# Tuning a minibinder against a Nocardia helix-turn-helix protein

The starting design is a helical minibinder of 77 residues, resting against the helices and loops of its target, a helix-turn-helix protein from Nocardia.

Target: MDNTNDIWLTSKEVALRLKVEVCTLDNWAYTGTGPDFIKPGRIRRYALADIIAWEDRLRAEAKLRRQIAQANVRRHVA

Starting design: SSLIPDEIIEELIYEVMDVSAYANGSPEQKALLKKLAKDPLFGKVYRHYREYRKKNGSPDDEEEVAALAREINAALA

Predicted structure:
Amino acid sequence: MDNTNDIWLTSKEVALRLKVEVCTLDNWAYTGTGPDFIKPGRIRRYALADIIAWEDRLRAEAKLRRQIAQANVRRHVA
Amino acid sequence: SSLIPDEIIEELIYEVMDVSAYANGSPEQKALLKKLAKDPLFGKVYRHYREYRKKNGSPDDEEEVAALAREINAALA
Repeated sequence: MDNTNDIWLTSKEVALRLKVEVCTLDNWAYTGTGPDFIKPGRIRRYALADIIAWEDRLRAEAKLRRQIAQANVRRHVA
Repeated sequence: SSLIPDEIIEELIYEVMDVSAYANGSPEQKALLKKLAKDPLFGKVYRHYREYRKKNGSPDDEEEVAALAREINAALA
């Protein structure tokens, strides 16, 4: 049972989790490149599920980059 | 000294946060921000908010907005 959609995080909590500054999250929001968020009032809030989904995308991208790099090394060595 | 209630500065901070929150906001929102930034009071709040945000990031709750409003109001004096 996944209840992460019921958990809301402030920008400070997300910054602590990701080990970045809140101003980094502001810049990501401005550029559209960070975790998804909503503004239920006038202040940004993040669903934990959206943070996790974003983290999973980053991990998948890193894995793909490693796989491509290793395939290129094998072609040059062989 | 400033005769502006802190609550008025608070609302201006929220308006600044709203018009500046989204990347590549609509042309209408960008035009509104440029027009509002020419208003002397809104412009001062906007400039102070930008400096605050560079150092601290955007406010995370109503208490932080209220504290920023008091700081800005004191600077207007």

On binder helix 1, E11, Y14 and D18 meet the target loop carrying K39, R42 and I43. Binder R53 and S58 engage target D26, while binder D60 and E64 lie by target K12. All structures are computer models, and the effects on binding are predicted from them, not measured.

Each trial modifies the working design, the best so far, and is compared with it.

## Trial 1

Problem: What does the loop substitution S58L do?

Solution: It is predicted to weaken binding. Serine hydrogen-bonds to target D26 through both backbone and side chain. The variant cannot be placed reliably, perhaps because leucine lacks the hydroxyl.

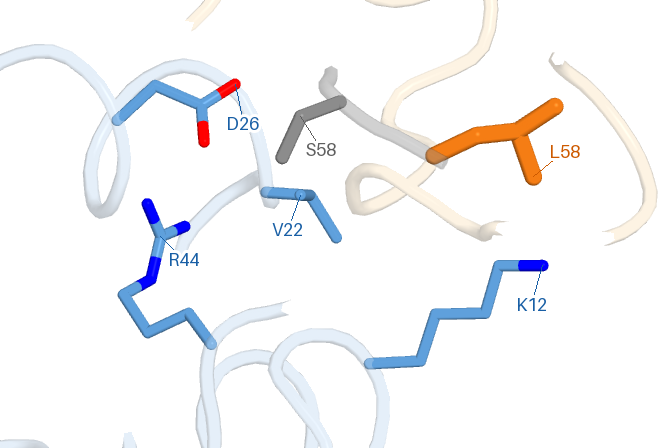
S58L near target D26 and R44, with the old side chain gray, the new one orange and target residues blue. These views use one predicted model apiece and draw its polar contacts as dashes; the text counts only contacts that most of the models share.

## Trial 2

Problem: How does D18L/N56D, in helices 1 and 3, fare?

Solution: It is a poorer predicted binder, with an uncertain pose. D18 forms salt bridges with target K39 and R42, while N56 only grazes target V22. Losing the bridges is a plausible cause, though neither substitution is isolated.

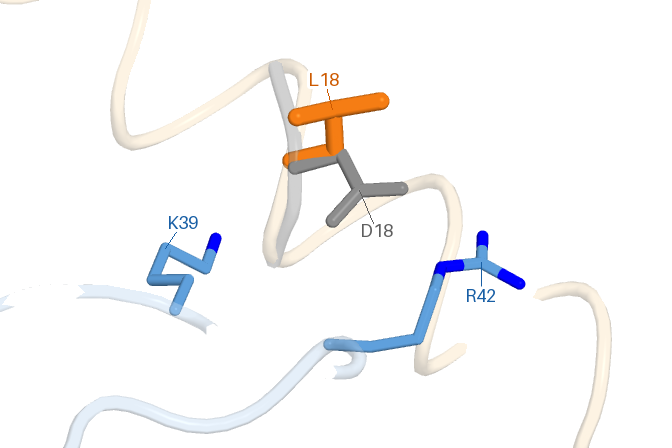
D18L beside target K39 and R42.

## Trial 3

Problem: Does the loop substitution D61M help or hurt?

Solution: It is expected to hurt. D61 only brushes target I43 and R45, and the variant has no dependable placement, so contacts leave this unexplained.

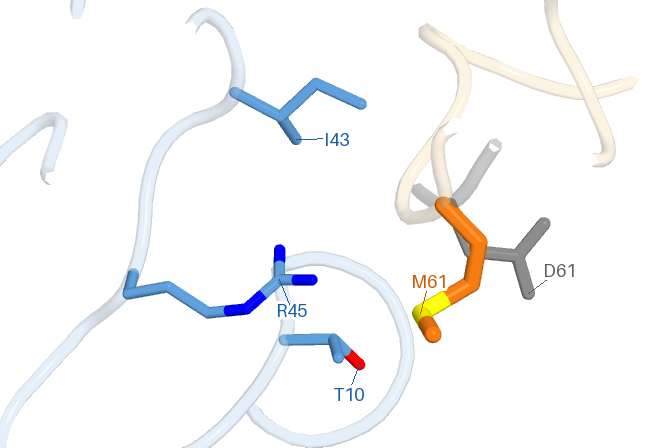
D61M near target T10, I43 and R45.

## Trial 4

Problem: What about a branched side chain there, D61V?

Solution: Predicted binding is again weaker and the pose unsettled. With both hydrophobic replacements disfavored, aspartate may support the loop's shape or complement nearby target R45.

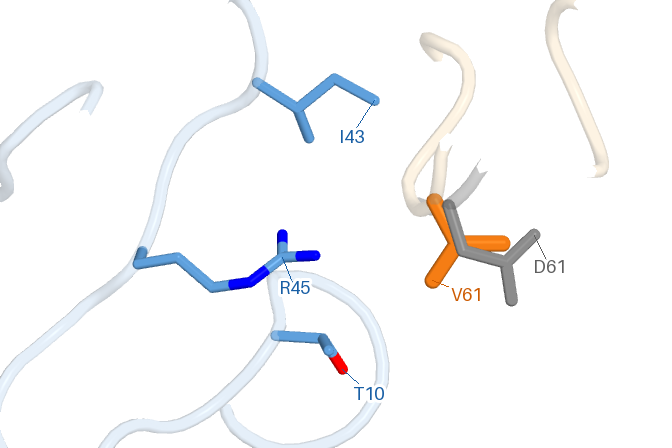
D61V near target T10, I43 and R45.

## Trial 5

Problem: What follows from Y14E in helix 1?

Solution: The variant is predicted to bind more weakly. Tyrosine lies against target R42 and I43. Glutamate yields no reliable pose, suggesting that a complementary charge cannot replace the ring's broad surface.

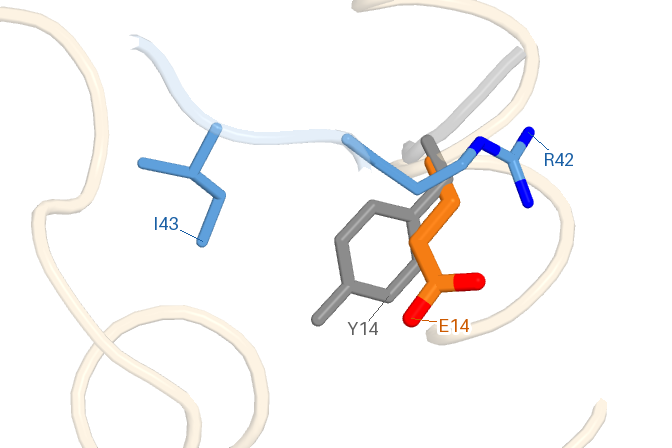
Y14E beside target R42 and I43.

## Trial 6

Problem: How does R53Y/E62D, in helices 3 and 4, compare?

Solution: The pair is expected to hurt. R53 forms a salt bridge with target D26, which tyrosine cannot do, and E62 skims target I43. The new contacts are uncertain, and either substitution could be responsible.

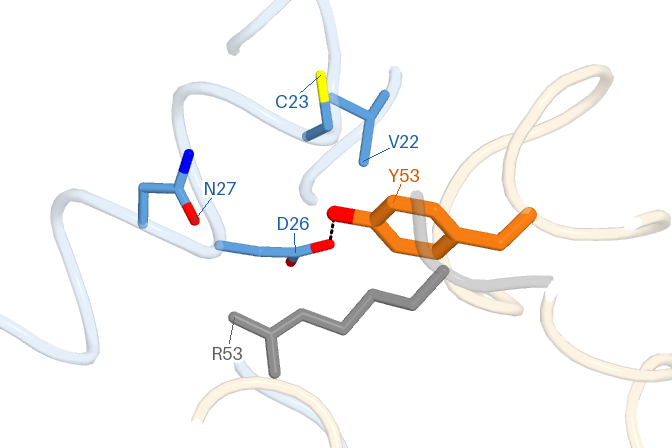
R53Y near target C23, D26 and N27.

## Trial 7

Problem: What happens when E15V/D18N neutralizes two acids in helix 1?

Solution: Predicted binding weakens, and no clear pose emerges. E15 hardly reaches target R42, whereas D18 pairs with target K39 and R42. That makes D18N the likelier cause, without proving it.

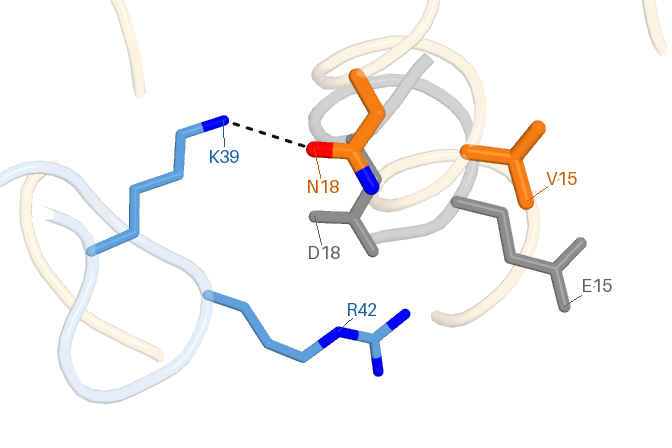
E15V/D18N beside target K39 and R42.

## Trial 8

Problem: How does the charge-preserving D18E fare?

Solution: It gives a poorer predicted binder that cannot be positioned with confidence. The salt bridges to target K39 and R42 may depend on aspartate's shorter reach as well as its charge.

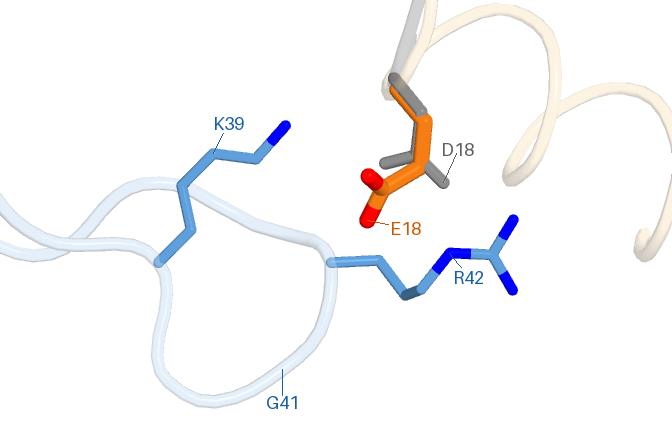
D18E near target K39, G41 and R42.

## Trial 9

Problem: What does E15N do in helix 1?

Solution: The variant is predicted to bind more tightly. Glutamate's marginal contact with target R42 becomes a hydrogen bond, perhaps because the shorter amide is better placed. E15N joins the working design.

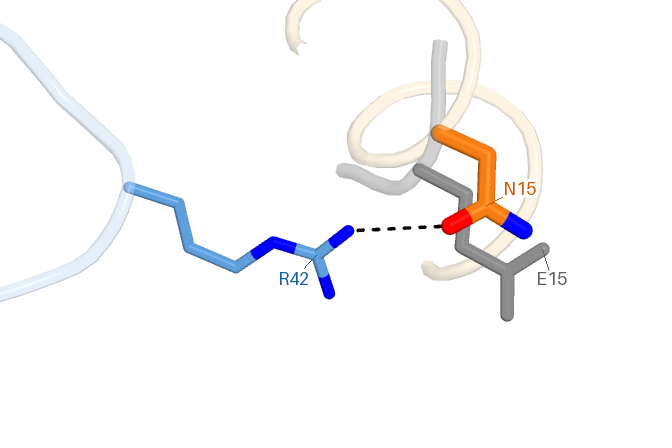
E15N beside target R42.

## Trial 10

Problem: Does A21V, late in helix 1, help or hurt?

Solution: It is expected to hurt. Alanine just grazes target Y30, and without a trustworthy pose for valine, the contacts offer no explanation.

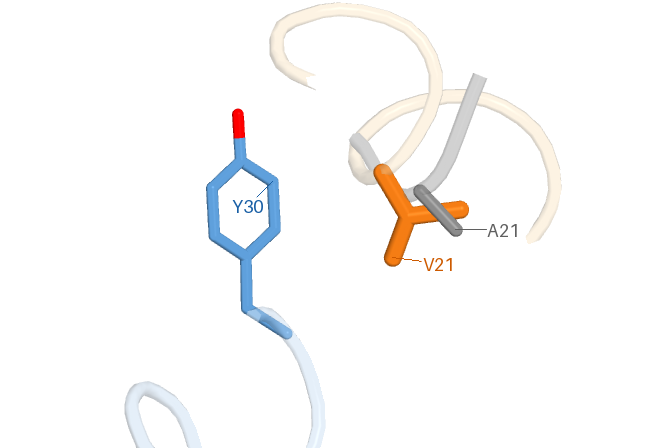
A21V beside target Y30.

## Trial 11

Problem: What about A21V/A23N, which also alters the following loop?

Solution: This is a better predicted binder. Both alanines scarcely meet target Y30, but V21 now rests against target F37 and K39, and N23 against Y30. Binder Y22 gains a backbone hydrogen bond with target A29 and contact with target G32, although binder R53 loses its salt bridge to target D26.

Since A21V alone is disfavored, A23N appears to make the difference, by itself or in cooperation with valine. Both are carried forward.

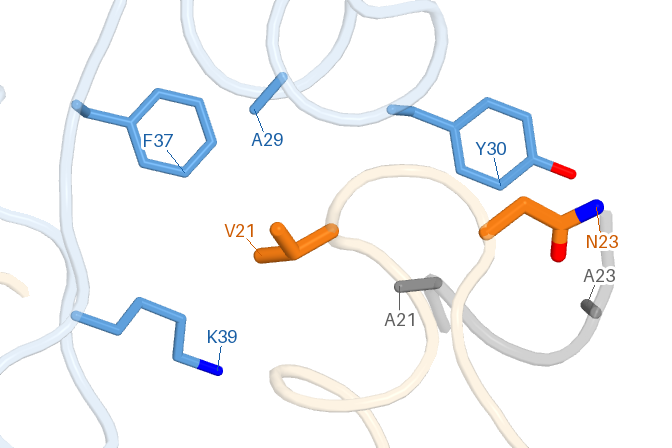
A21V/A23N among target A29, Y30, F37 and K39.

## Trial 12

Problem: How does E11W/S58N, in helix 1 and a loop, fare?

Solution: It is predicted to bind far more weakly. E11 forms a salt bridge with target R42, and S58 hydrogen-bonds to target D26 and R44. The variant has no settled pose, and disruption at either site could be the reason.

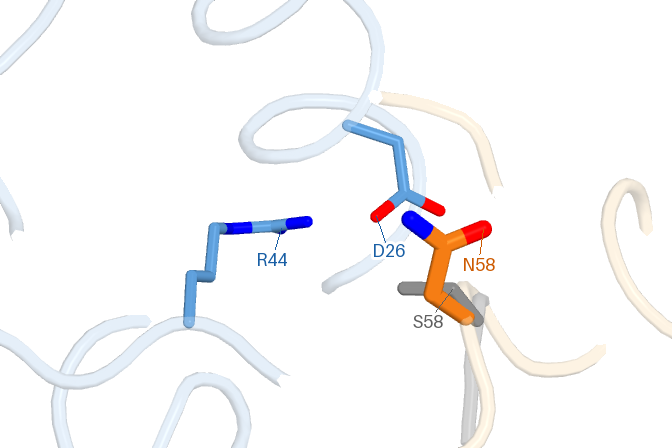
S58N beside target D26 and R44.

## Trial 13

Problem: What does E62W do in helix 4?

Solution: It is expected to hurt greatly. E62's faint contact with target I43 does not explain this, and the variant's placement is unclear. Added bulk or lost negative charge might matter.

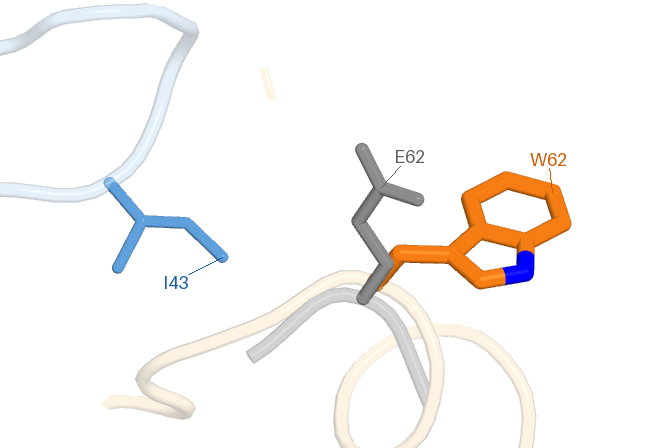
E62W beside target I43.

## Trial 14

Problem: How does R53K, still positive in helix 3, compare?

Solution: It is a far poorer predicted binder, with no reliable pose. In this working design R53 only skirts target C23 and D26, so contacts say little. Arginine's broad guanidinium group may supply something lysine cannot.

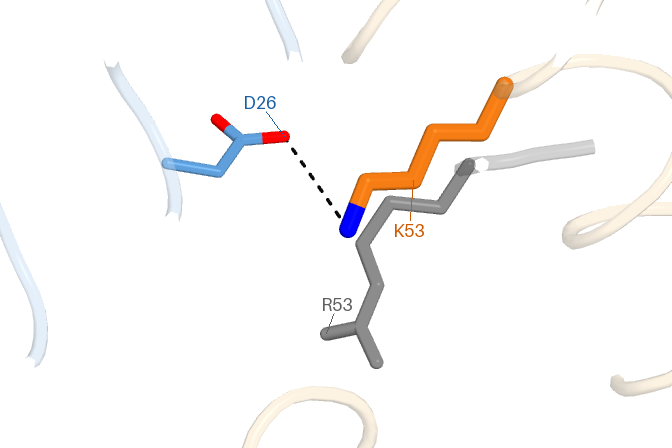
R53K beside target D26.

## Trial 15

Problem: What follows from the charge reversal E11K?

Solution: Predicted binding is much weaker, and the pose is doubtful. Lysine cannot keep glutamate's salt bridge with target R42 and probably repels that arginine.

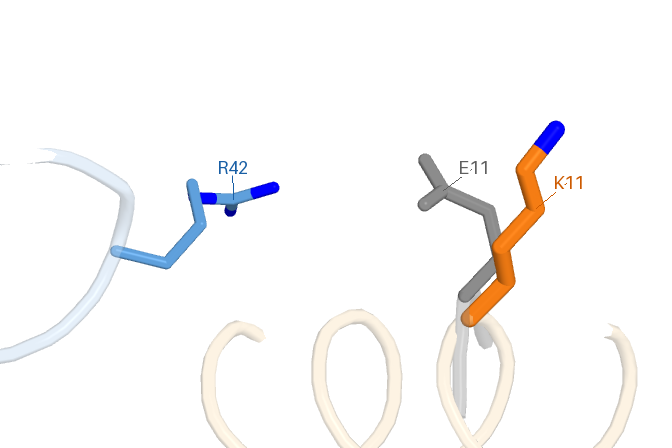
E11K beside target R42.

## Trial 16

Problem: Does S20Y in helix 1 help or hurt?

Solution: It is expected to help greatly. Serine lightly touches target A29 and Y30, and tyrosine merely brushes Y30, so direct contact does not explain the gain.

Its neighbors rearrange, however. Binder V21 trades target F37 for D26 and gains a backbone hydrogen bond with target Y30. Binder Y22 leaves target A29 and G32 and settles against K39. The benefit may come from this reseating. S20Y enters the working design.

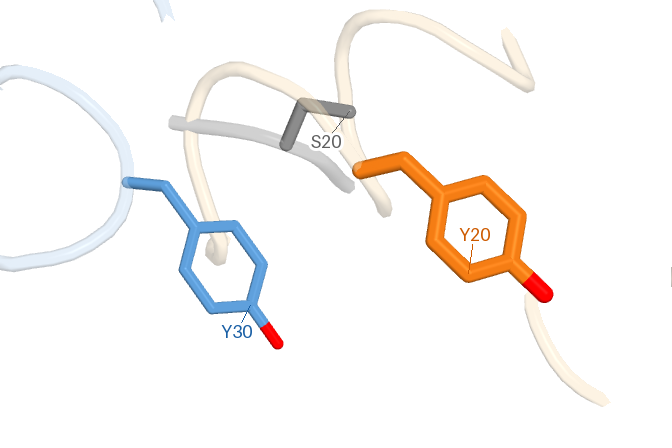
S20Y beside target Y30.

## Trial 17

Problem: How does the loop pair P59N/D61Y fare?

Solution: It is a much poorer predicted binder, lacking a dependable pose. Both original residues graze target I43, and D61 also grazes target R45. They flank binder D60, so either substitution might disturb its hydrogen bonds to the target.

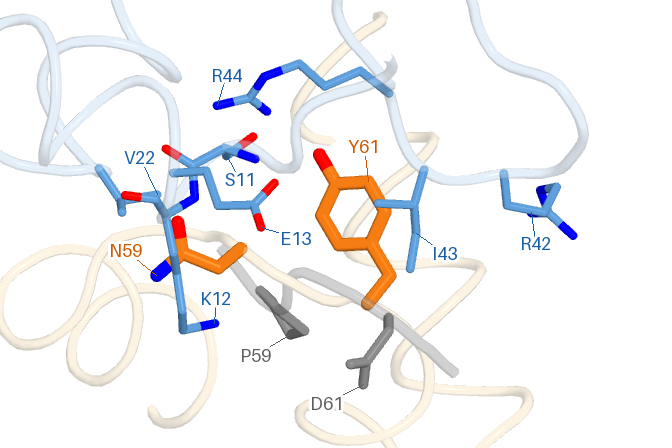
P59N/D61Y with target residues including S11, K12, R42 and I43.

## Trial 18

Problem: What does V21P do in helix 1?

Solution: The variant is predicted to bind far more weakly. Valine lies against target D26 and shares a backbone hydrogen bond with target Y30. Proline contacts and hydrogen-bonds to Y30, which binder N24 and G25 now engage too.

Yet binder Y22 loses its packing against target F37 and K39 and its hydrogen bond to the backbone of target R44. Proline's constrained backbone may displace Y22, outweighing the new contacts.

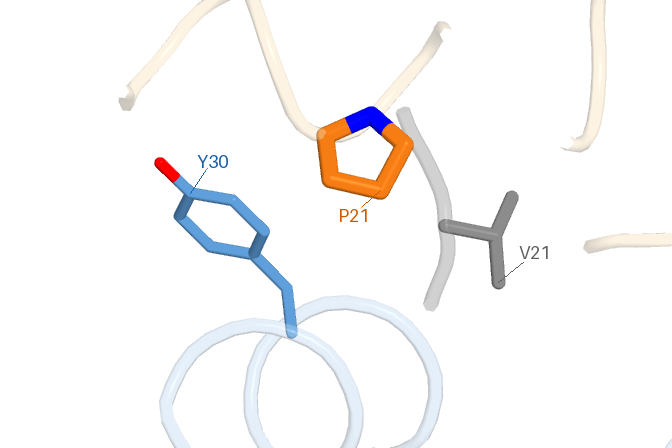
V21P beside target Y30.

## Trial 19

Problem: How does V21F/N73K, in helices 1 and 4, compare?

Solution: The pair is expected to hurt badly. Phenylalanine gives up valine's contacts and only skims target Y30 and F37. Binder N15 gains a hydrogen bond to target R42 and binder Y20 leans on target Y30, but binder Y22 suffers the same losses as with proline.

Position 73 makes no steady target contact before or after, so phenylalanine's bulk is the likelier cause, though it is not tested alone.

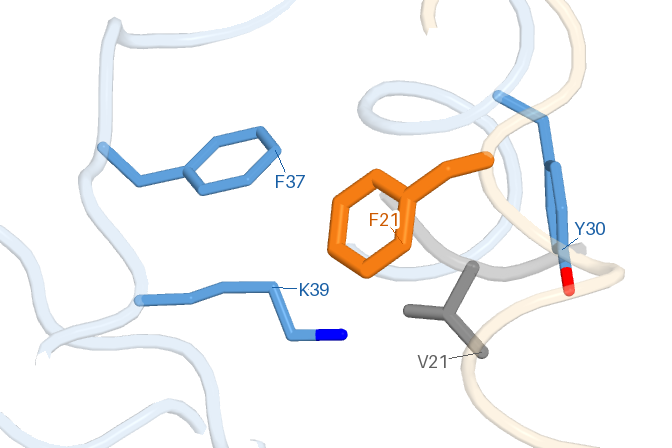
V21F near target Y30, F37 and K39.

## The final design

The best design carries E15N/S20Y/A21V/A23N. It is predicted to bind far more tightly than the start, with a confidently modelled interface.

Final design: SSLIPDEIIEELIYNVMDVYVYNNGSPEQKALLKKLAKDPLFGKVYRHYREYRKKNGSPDDEEEVAALAREINAALA

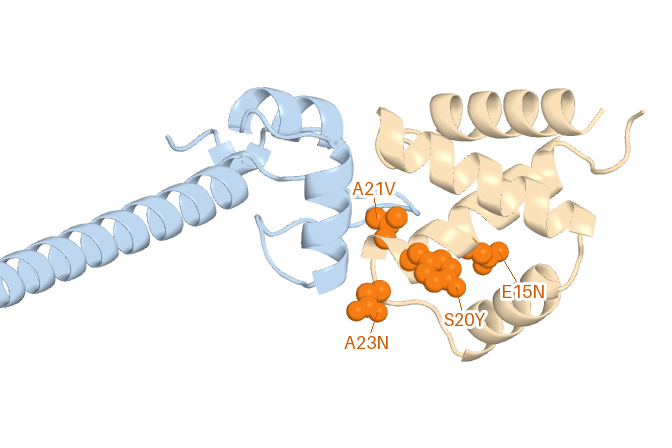
The final complex, with the target pale blue, the binder pale orange and side chains that differ from the start as orange spheres.

## What this target wants from a binder

At the target's basic loop, the predictions favor acids and an aromatic ring: binder E11 pairs with R42, the short D18 with K39 and R42, and Y14 covers R42 and I43. Asparagine is preferred at binder position 15, although its hydrogen bond is not a steady feature of the final model.

Around target Y30, they favor binder Y20, V21 and N23 together. This combination accompanies a well-seated binder Y22, lying against target F37, K39 and R44.

Elsewhere they favor polar partners. Binder R53, its salt bridge restored in the final model, and the small hydroxyl-bearing S58 hold target D26. Acidic binder D60 hydrogen-bonds to target T10, S11, K12 and R45, and both it and binder E64 form salt bridges with K12.

The predictions argue against a positive charge at binder position 11, glutamate at 14 or 18, lysine at 53, hydrophobic replacements at 58, 61 or 62, and proline or probably a large ring at 21. Even lightly contacting positions deserve care, since they can shift predicted binding sharply in either direction.